Mutational analysis of a nanobody designed against TonB

Target, the energy transducer TonB from Prosthecochloris: MEHQKYYPRMAKRLSHEGVVHLKLVIAANGSIAELKLLMSSGYSSLDNAALEAVKKAAPFPDPQGYDRKDIALTIPLSYSLY

Starting nanobody (VHH), numbered sequentially along the chain: QVQLQESGGGLVQAGGSLRLSCAASGHTSSIYIVGWFRQAPGKEREFVGAINWRSGRTSYADSVKDRFTISRDNAKNTVYLEMNNLKPEDTAVYYCAAAKLNLPFVTLGILYNYWGQGTQVTVSS

Predicted structure:
């Protein structure tokens, strides 16, 4: 089972698990234009960890080139123990 | 801060085999997924397959399933793409890419943070 890079210590201790759904808008230069929580995991610690993970993973400079348009995605980030 | 370098491309006859390498250097501990993509002239880039850097779990596009195998050598920070029973339609520039997120959609190239330069594979009939 694969874990997200950032699992909050208290959430791990309390066995909090869930899926955080985020809106991610990537600008043409690969930077984050928008990042929002769409659906909470039920735990704010996991929701915040998911937002931080995406922020730390930027930039997303796909070599295909963007036609100067932002790309909007919905991404789920799963937090599970094991 | 991660550099990827593909190698192993070339010309091969239909039915033949080829192994590509993707060597990673720099801050490789930040990588979760390594994916392979390809682009033929005049066509959109397409997903070929991916490997989770830590678990070794793989996934493949249907068009290459059962013919291509992805493996890793963590001691060399290298991922391999073994291509068997090659067909003329496999002709393309092949790219490796690496992602810092544990991607739910391994097929979406836009979520990959680092890209190699590409290596040409040409399959003659």
């Amino acid at each position: 089972m694969e874990h997200q890079k950032y699992y909050p210590r208290m959430a791990k201790r309390l066995s909090h698990e869930g899926v955080v759904h985020l809106k991610l808008v990537i600008a043409a230069n690969g930077s984050i234009a928008e990042l929002k929580l769409l659906m909470s995991s039920g735990y704010s610690s996991l929701d915040n960890a998911a937002l931080e993970a995406v922020k730390k993973a930027a930039p997303f400079p796909d070599p295909q080139g963007y036609d100067r348009k932002d790309i909007a995605l919905t991404i789920p980030l799963s937090y599970s123990l094991y | 801060q991660v550099q990827l370098q593909e190698s192993g491309g070339g010309l091969v006859q239909a039915g033949g085999s080829l192994r590509l390498s993707c060597a990673a250097s720099g801050h490789t501990s930040s990588i979760y997924i390594v994916g392979w993509f390809r682009q033929a002239p005049g066509k959109e880039r397409e997903f070929v397959g991916a490997i989770n850097w830590r678990s070794g779990r793989t996934s493949y596009a249907d068009s290459v399933k059962d013919r291509f195998t992805i493996s890793r050598d963590n001691a060399k920070n290298t991922v391999y793409l073994e291509m068997n029973n090659l067909k003329p339609e496999d002709t393309a520039v092949y790219y490796c890419a690496a992602a810092k997120l544990n991607l739910p959609f391994v097929t979406l190239g836009i979520l990959y943070n680092y890209w190699g330069q590409g290596t040409q594979v040409t399959v003659s009939s």

All structures and mutational effects described here are computational predictions, not experimental measurements.

1. The nanobody variant L101G/I110Y is expected to be a much weaker binder than the starting design, which remains the parent sequence. Both positions lie in CDR3: L101 packs against target A53, V54, A57 and F60, and I110 against target I26, Y66 and I71. The variant cannot be placed reliably on TonB. Glycine removes one hydrophobic anchor and tyrosine adds bulk and a hydroxyl to another, so either could be responsible.

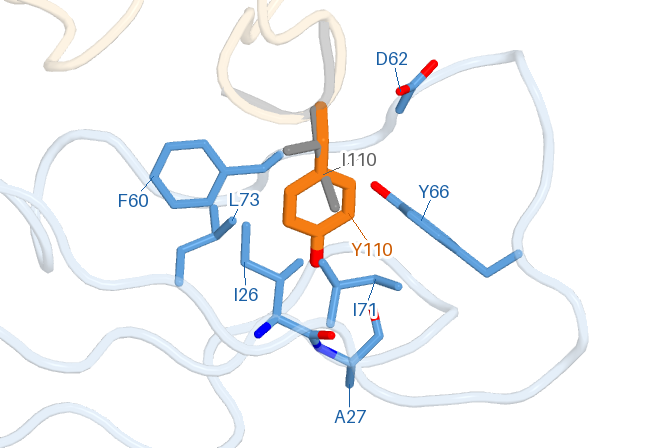
I110Y overlaid on the parent pose near target I26, Y66 and I71, with the old side chain gray, the new one orange and target residues blue. Only one of the repeated predictions is pictured each time, with dashes for its possible hydrogen bonds; only those that persist from model to model count as bonds in the text.

2. N102R/P104Y/F105I is predicted to weaken binding and is not retained. In the parent CDR3, P104 and F105 rest on target P76, while N102 grazes target Q4. The variant's binding mode is uncertain, but replacing the rigid proline may alter the loop's shape as well as its packing.

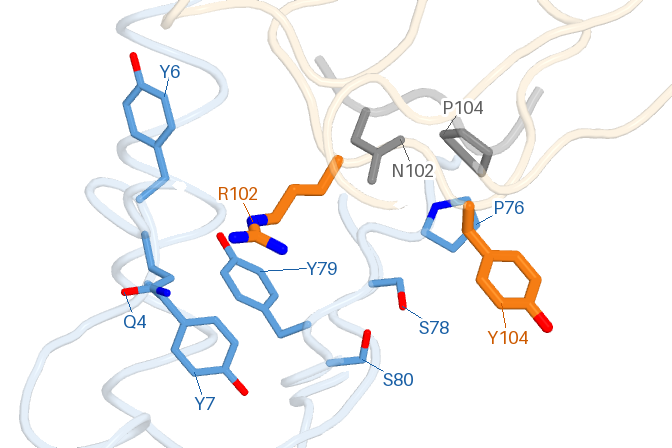
N102R and P104Y near target Q4, Y6 and P76.

3. With L101S/F105Y/N113D, a much weaker binder is expected, and no dependable complex emerges. Parent N113, in CDR3, hydrogen bonds to the backbone of target A57 and P59 and packs against target F60. Aspartate lacks the amide's hydrogen bond donor, and serine is too small and polar to replace binder L101, so two neighboring contact sites probably suffer together.

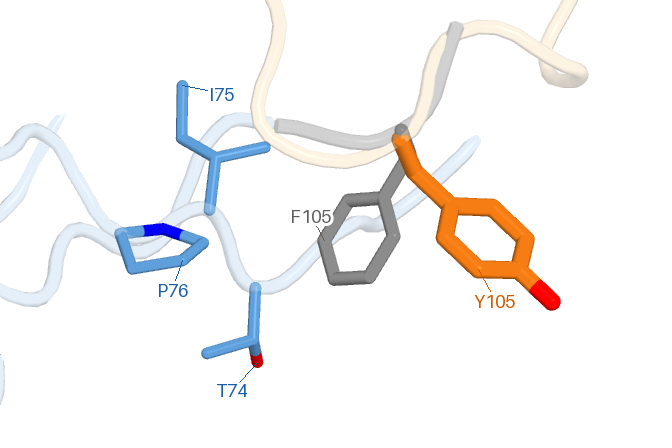
F105Y overlaid on the parent pose beside target T74, I75 and P76.

4. L101Y/Y112S/N113Y is also expected to bind much more weakly, with no well-defined orientation. Binder Y112 only brushes target F60 and P61, which makes the other mutations likelier causes. Tyrosine may crowd the target helix at binder position 101, and is unlikely to reproduce the compact amide's hydrogen bonds at 113.

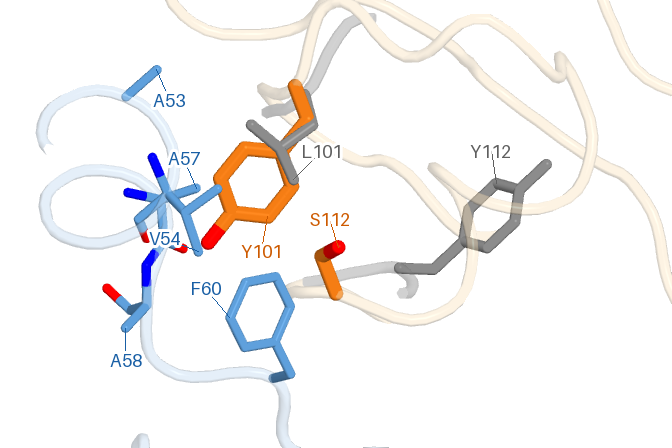
L101Y and Y112S overlaid on the parent pose near target A53, A57 and F60.

5. For S55A/I110V/N113V, the prediction is a much weaker binder whose contacts cannot be assigned. Parent S55, in CDR2, has no persistent target contact. The valines are more plausible causes, one shortening a hydrophobic side chain and the other removing hydrogen bonds to the target backbone.

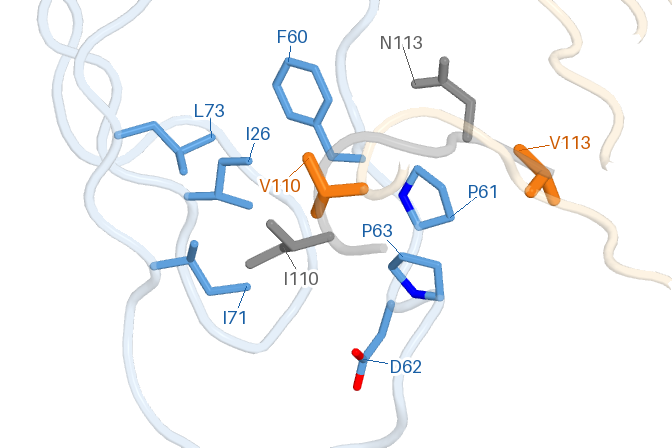
I110V and N113V near target I26, F60 and I71.

6. N52R/I110F/Y112I is expected to be a stronger binder and becomes the parent sequence. Binder F110 packs against target I71 and L73, giving up the isoleucine's contacts with target I26, Y66 and D62. Binder R52 makes no sustained contact, and I112 stays peripheral. In the framework, W115 gains a hydrogen bond to the backbone of target P61, while binder R45, F105 and W115 lose packing against target Q64, P76 and D62, respectively. The phenyl ring may suit the aliphatic face of the target strand, although its contribution is not isolated.

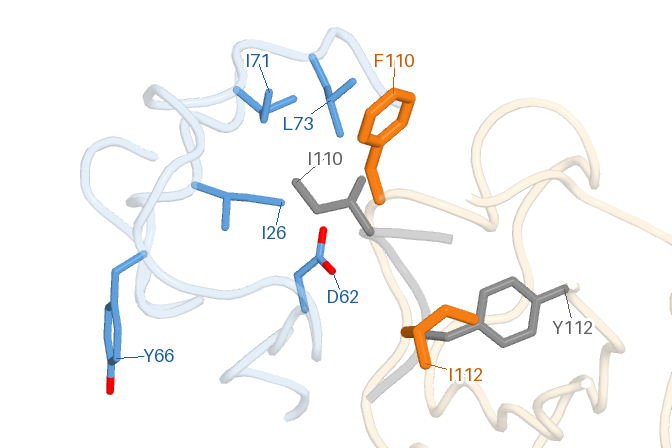
I110F and Y112I with target I26, I71 and L73.

7. S29D/Y32A/L111K is expected to be a much weaker binder than the new parent and has no reliable placement. Parent L111, in CDR3, sits against target I26, F60 and L73, a nonpolar patch where burying lysine's charge would probably be costly. In CDR1, alanine also removes the Y32 ring from target H3 and K5, whereas S29 has only marginal contacts to lose.

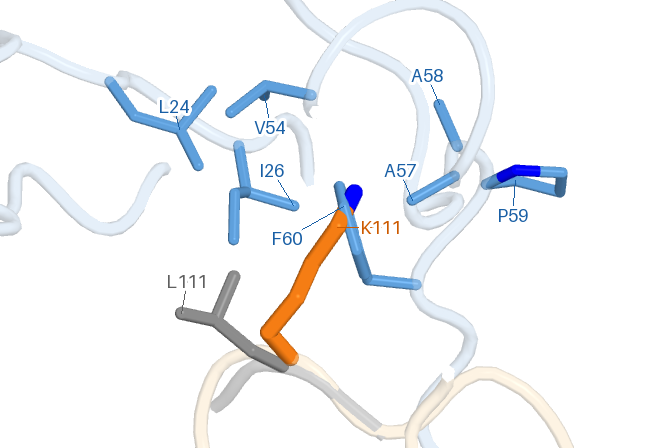
L111K overlaid on the parent pose near target L24, I26 and F60.

8. S29E/Y32N leaves predicted binding essentially unchanged, and the parent sequence is kept. Binder N32 loses the tyrosine's packing against target H3 and K5, and binder E29 only skims target K5 despite their opposite charges. Binder S55 gains a hydrogen bond to target E2. The ring at position 32 thus appears dispensable.

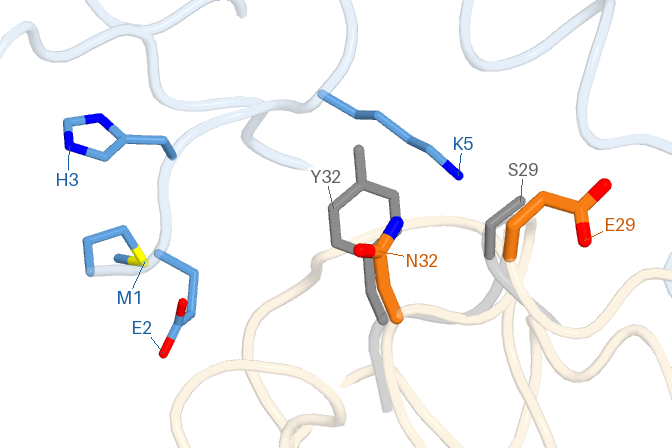
S29E and Y32N beside target M1, E2, H3 and K5.

9. L101Y/F110D gives what is expected to be a much weaker binder, without a credible docked structure. Aspartate puts a charge where binder F110 meets the nonpolar target I71 and L73. Tyrosine may again fit poorly in place of binder L101 against target A53, V54 and A57.

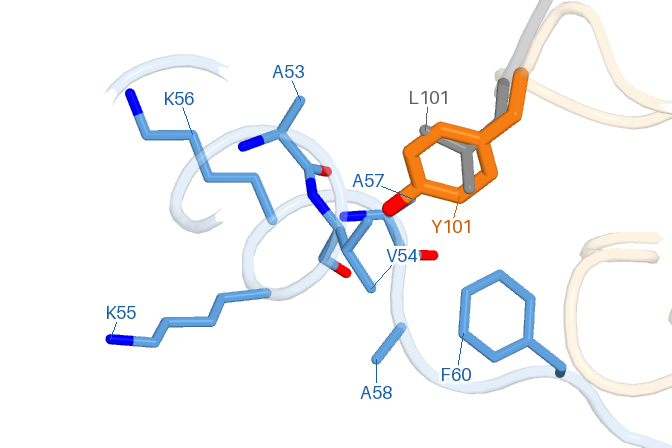
L101Y overlaid on the parent pose near target A53, V54, A57 and F60.

10. From Y32L/R54L/I112L, much weaker binding is expected, and the complex is unresolved. Parent R54, in CDR2, forms a salt bridge with target E2 that leucine cannot make. This loss is a plausible cause, since the binder's Y32 ring seems dispensable and its I112 is peripheral, but leucine at either of those sites could also disturb a loop.

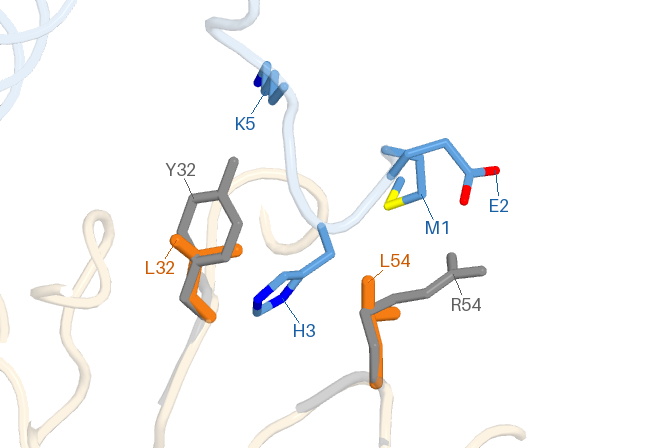
Y32L and R54L overlaid on the parent pose near target E2, H3 and K5.

11. The N102S/L111I variant is predicted to be a much weaker binder, with no settled position on TonB. Parent N102 only lightly contacts target H3. Isoleucine is as hydrophobic as leucine but branches nearer the backbone, so the patch formed by target I26, F60 and L73 may select for shape as well.

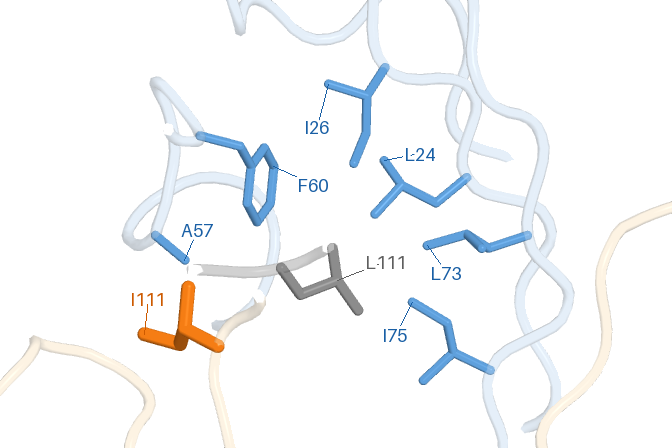
L111I among target I26, F60 and L73.

12. T28I/Y32S is expected to yield a stronger binder, and both CDR1 mutations are carried forward. Neither new residue contacts TonB consistently, and the tyrosine's packing against target H3 and K5 is lost. Instead, binder R52 gains packing against target E2, binder N102 a hydrogen bond to the backbone of target H3, and binder L103 packing against target I75. A smaller residue at 32 may let the target's N-terminal segment settle against CDR2 and CDR3, though size alone is insufficient, since the asparagine variant brings no gain.

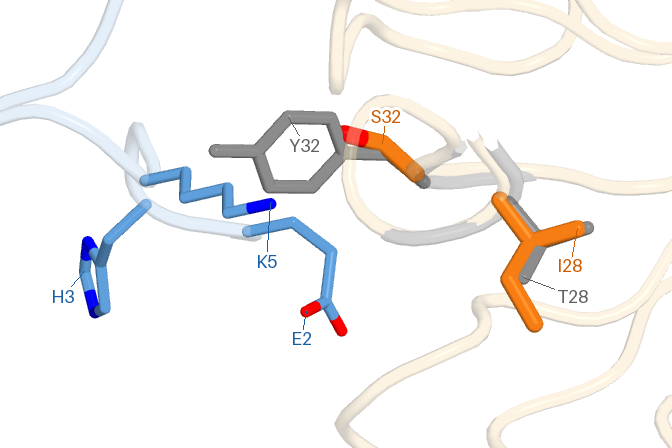
T28I and Y32S with target E2, H3 and K5.

13. S29L/S55R/P104A is expected to be a weaker binder than this parent. Binder L29 keeps the backbone hydrogen bond to target K5, and binder R55 turns a hydrogen bond with target E2 into a salt bridge. However, binder A104 loses the proline's contact with target P76, binder N102 its hydrogen bonds to target H3 and Q4, and binder L103 its packing against target L77. New contacts from binder F105 to target L73 and I75 apparently do not compensate. The proline may hold its neighbors in position.

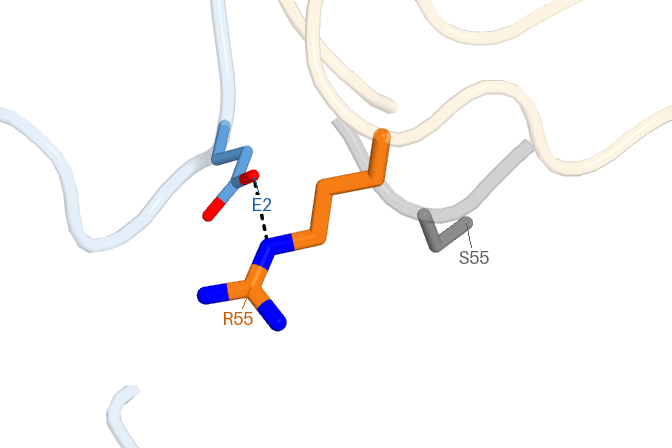
S55R beside target E2.

14. With N102F/L103V/L111K, the nanobody is expected to bind much more weakly and cannot be positioned with confidence. Phenylalanine removes the amide that bonds to the backbone of target H3, and valine shortens the side chain reaching target I75 and L77. Lysine again introduces charge at a hydrophobic site, so all three may contribute.

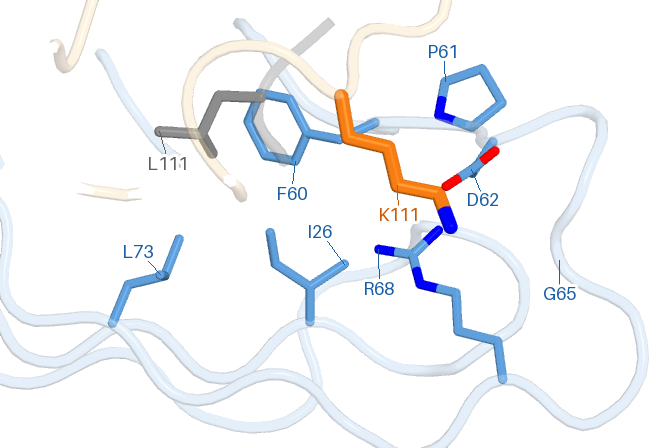
L111K overlaid on the parent pose near target I26, F60 and L73.

15. S55L/F110Y/I112R likewise produces a much weaker predicted binder of uncertain geometry. Leucine cannot keep the serine's hydrogen bond to target E2, and arginine brings charge near target P59, F60 and P61. Tyrosine at binder position 110 accompanies a large loss for the second time, suggesting that its hydroxyl is poorly accommodated near target I71 and L73.

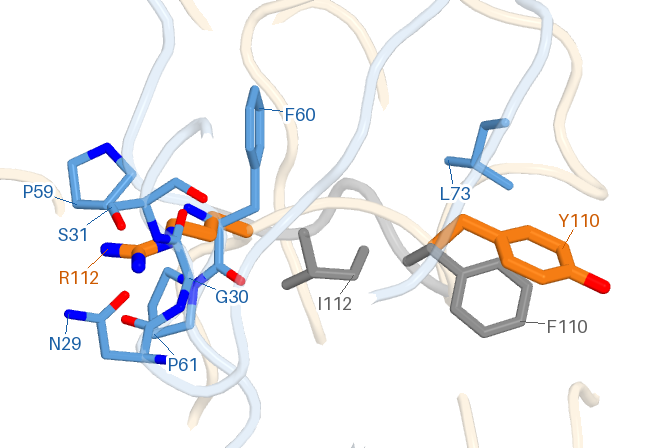
F110Y and I112R overlaid on the parent pose near target P59, F60, P61 and L73.

16. N102L/L111K is expected to be a much weaker binder, again lacking a trustworthy complex. Binder L103 is intact here, so its mutation is not needed for a large loss. The missing hydrogen bond to target H3 and the charge facing target F60 and L73 both remain plausible causes.

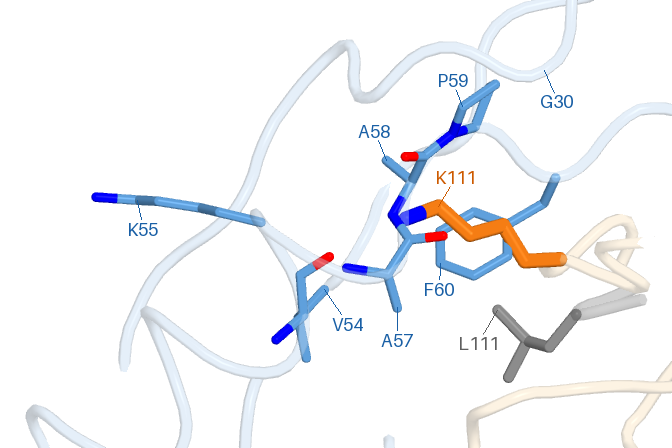
L111K overlaid on the parent pose near target V54, A57 and F60.

17. For W53L/R57K/G109A, a stronger binder is expected, and this variant becomes the parent sequence. In CDR2, K57 loses the arginine's glancing contact with target E2. Binder positions 53 (CDR2) and 109 (CDR3) have no lasting target contact before or after mutation. The contacts do not explain the gain.

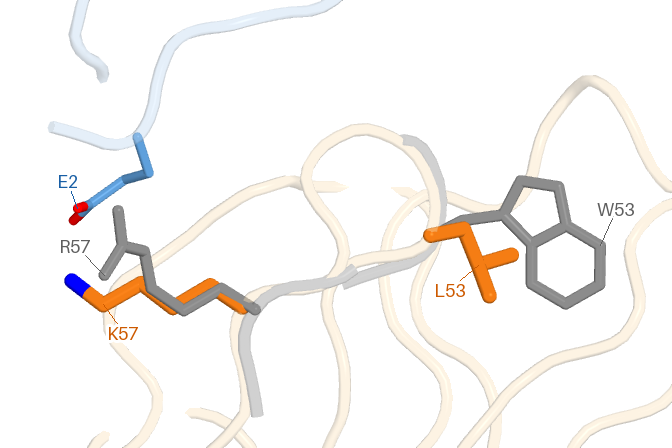
W53L and R57K with target E2.

18. P104R/L111Y is predicted to bind much more weakly than the updated parent, and its interface is undefined. Parent L111 packs against target F60 and L73, where tyrosine may be too large. Arginine also replaces the proline resting on target P76 with a flexible, charged residue.

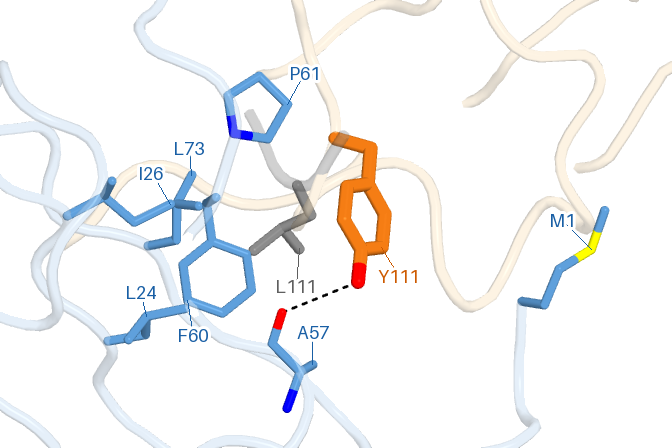
L111Y among target I26, F60 and L73.

19. P104S/L111E is expected to be a much weaker binder and is not retained. No reliable arrangement is found, but glutamate probably suits target F60 and L73 no better than lysine does, while serine gives up the proline's rigidity and its fit against target P76.

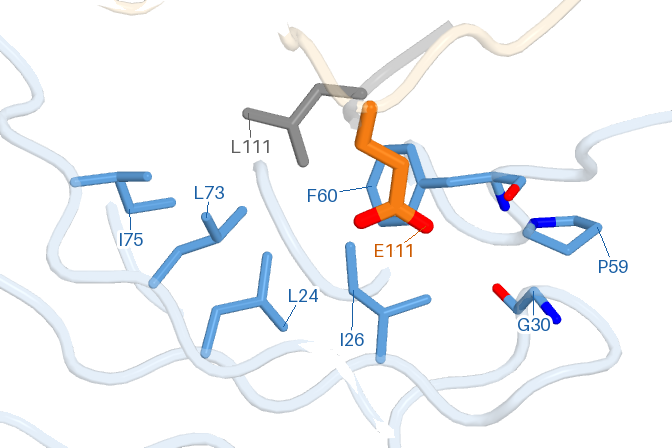
L111E overlaid on the parent pose near target I26, F60 and L73.

The best design is variant 17, which carries T28I/Y32S/N52R/W53L/R57K/G109A/I110F/Y112I. It has a confidently modelled interface and is expected to be a much stronger binder than the starting nanobody.

Final sequence: QVQLQESGGGLVQAGGSLRLSCAASGHISSISIVGWFRQAPGKEREFVGAIRLRSGKTSYADSVKDRFTISRDNAKNTVYLEMNNLKPEDTAVYYCAAAKLNLPFVTLAFLINYWGQGTQVTVSS

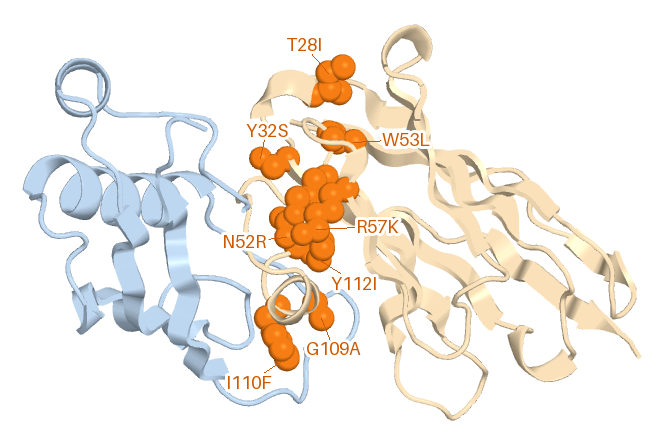
The final complex, with TonB pale blue, the nanobody pale orange and side chains that differ from the start as orange spheres.

The predictions favor a binder whose CDR3 covers the nonpolar surface of TonB with closely fitting hydrophobic side chains. These are L101 against target A53, V54, A57 and F60; L103 against target I75 and L77; P104 against target P76; F110 against target I71 and L73; and L111 against target F60 and L73. Asparagines supply the accompanying hydrogen bonds, binder N102 to the backbone of target H3 and binder N113 to that of target A57 and P59. Around this core, binder R45 and R52 form salt bridges with target D62 and E2, and binder Q39 and W115 hydrogen bond to target Q64 and P61, respectively. Binder position 32 needs no aromatic ring, and a small polar residue serves well there.

Because every variant combines mutations, preferences at single positions are inferences. The predictions disfavor charge at binder positions 110 and 111, tyrosine at 101, 110 or 111, very small residues at 101, and loss of P104 or either asparagine. Even isoleucine at 111 appears risky, and an added peripheral salt bridge is not expected to make up for disturbed CDR3 contacts.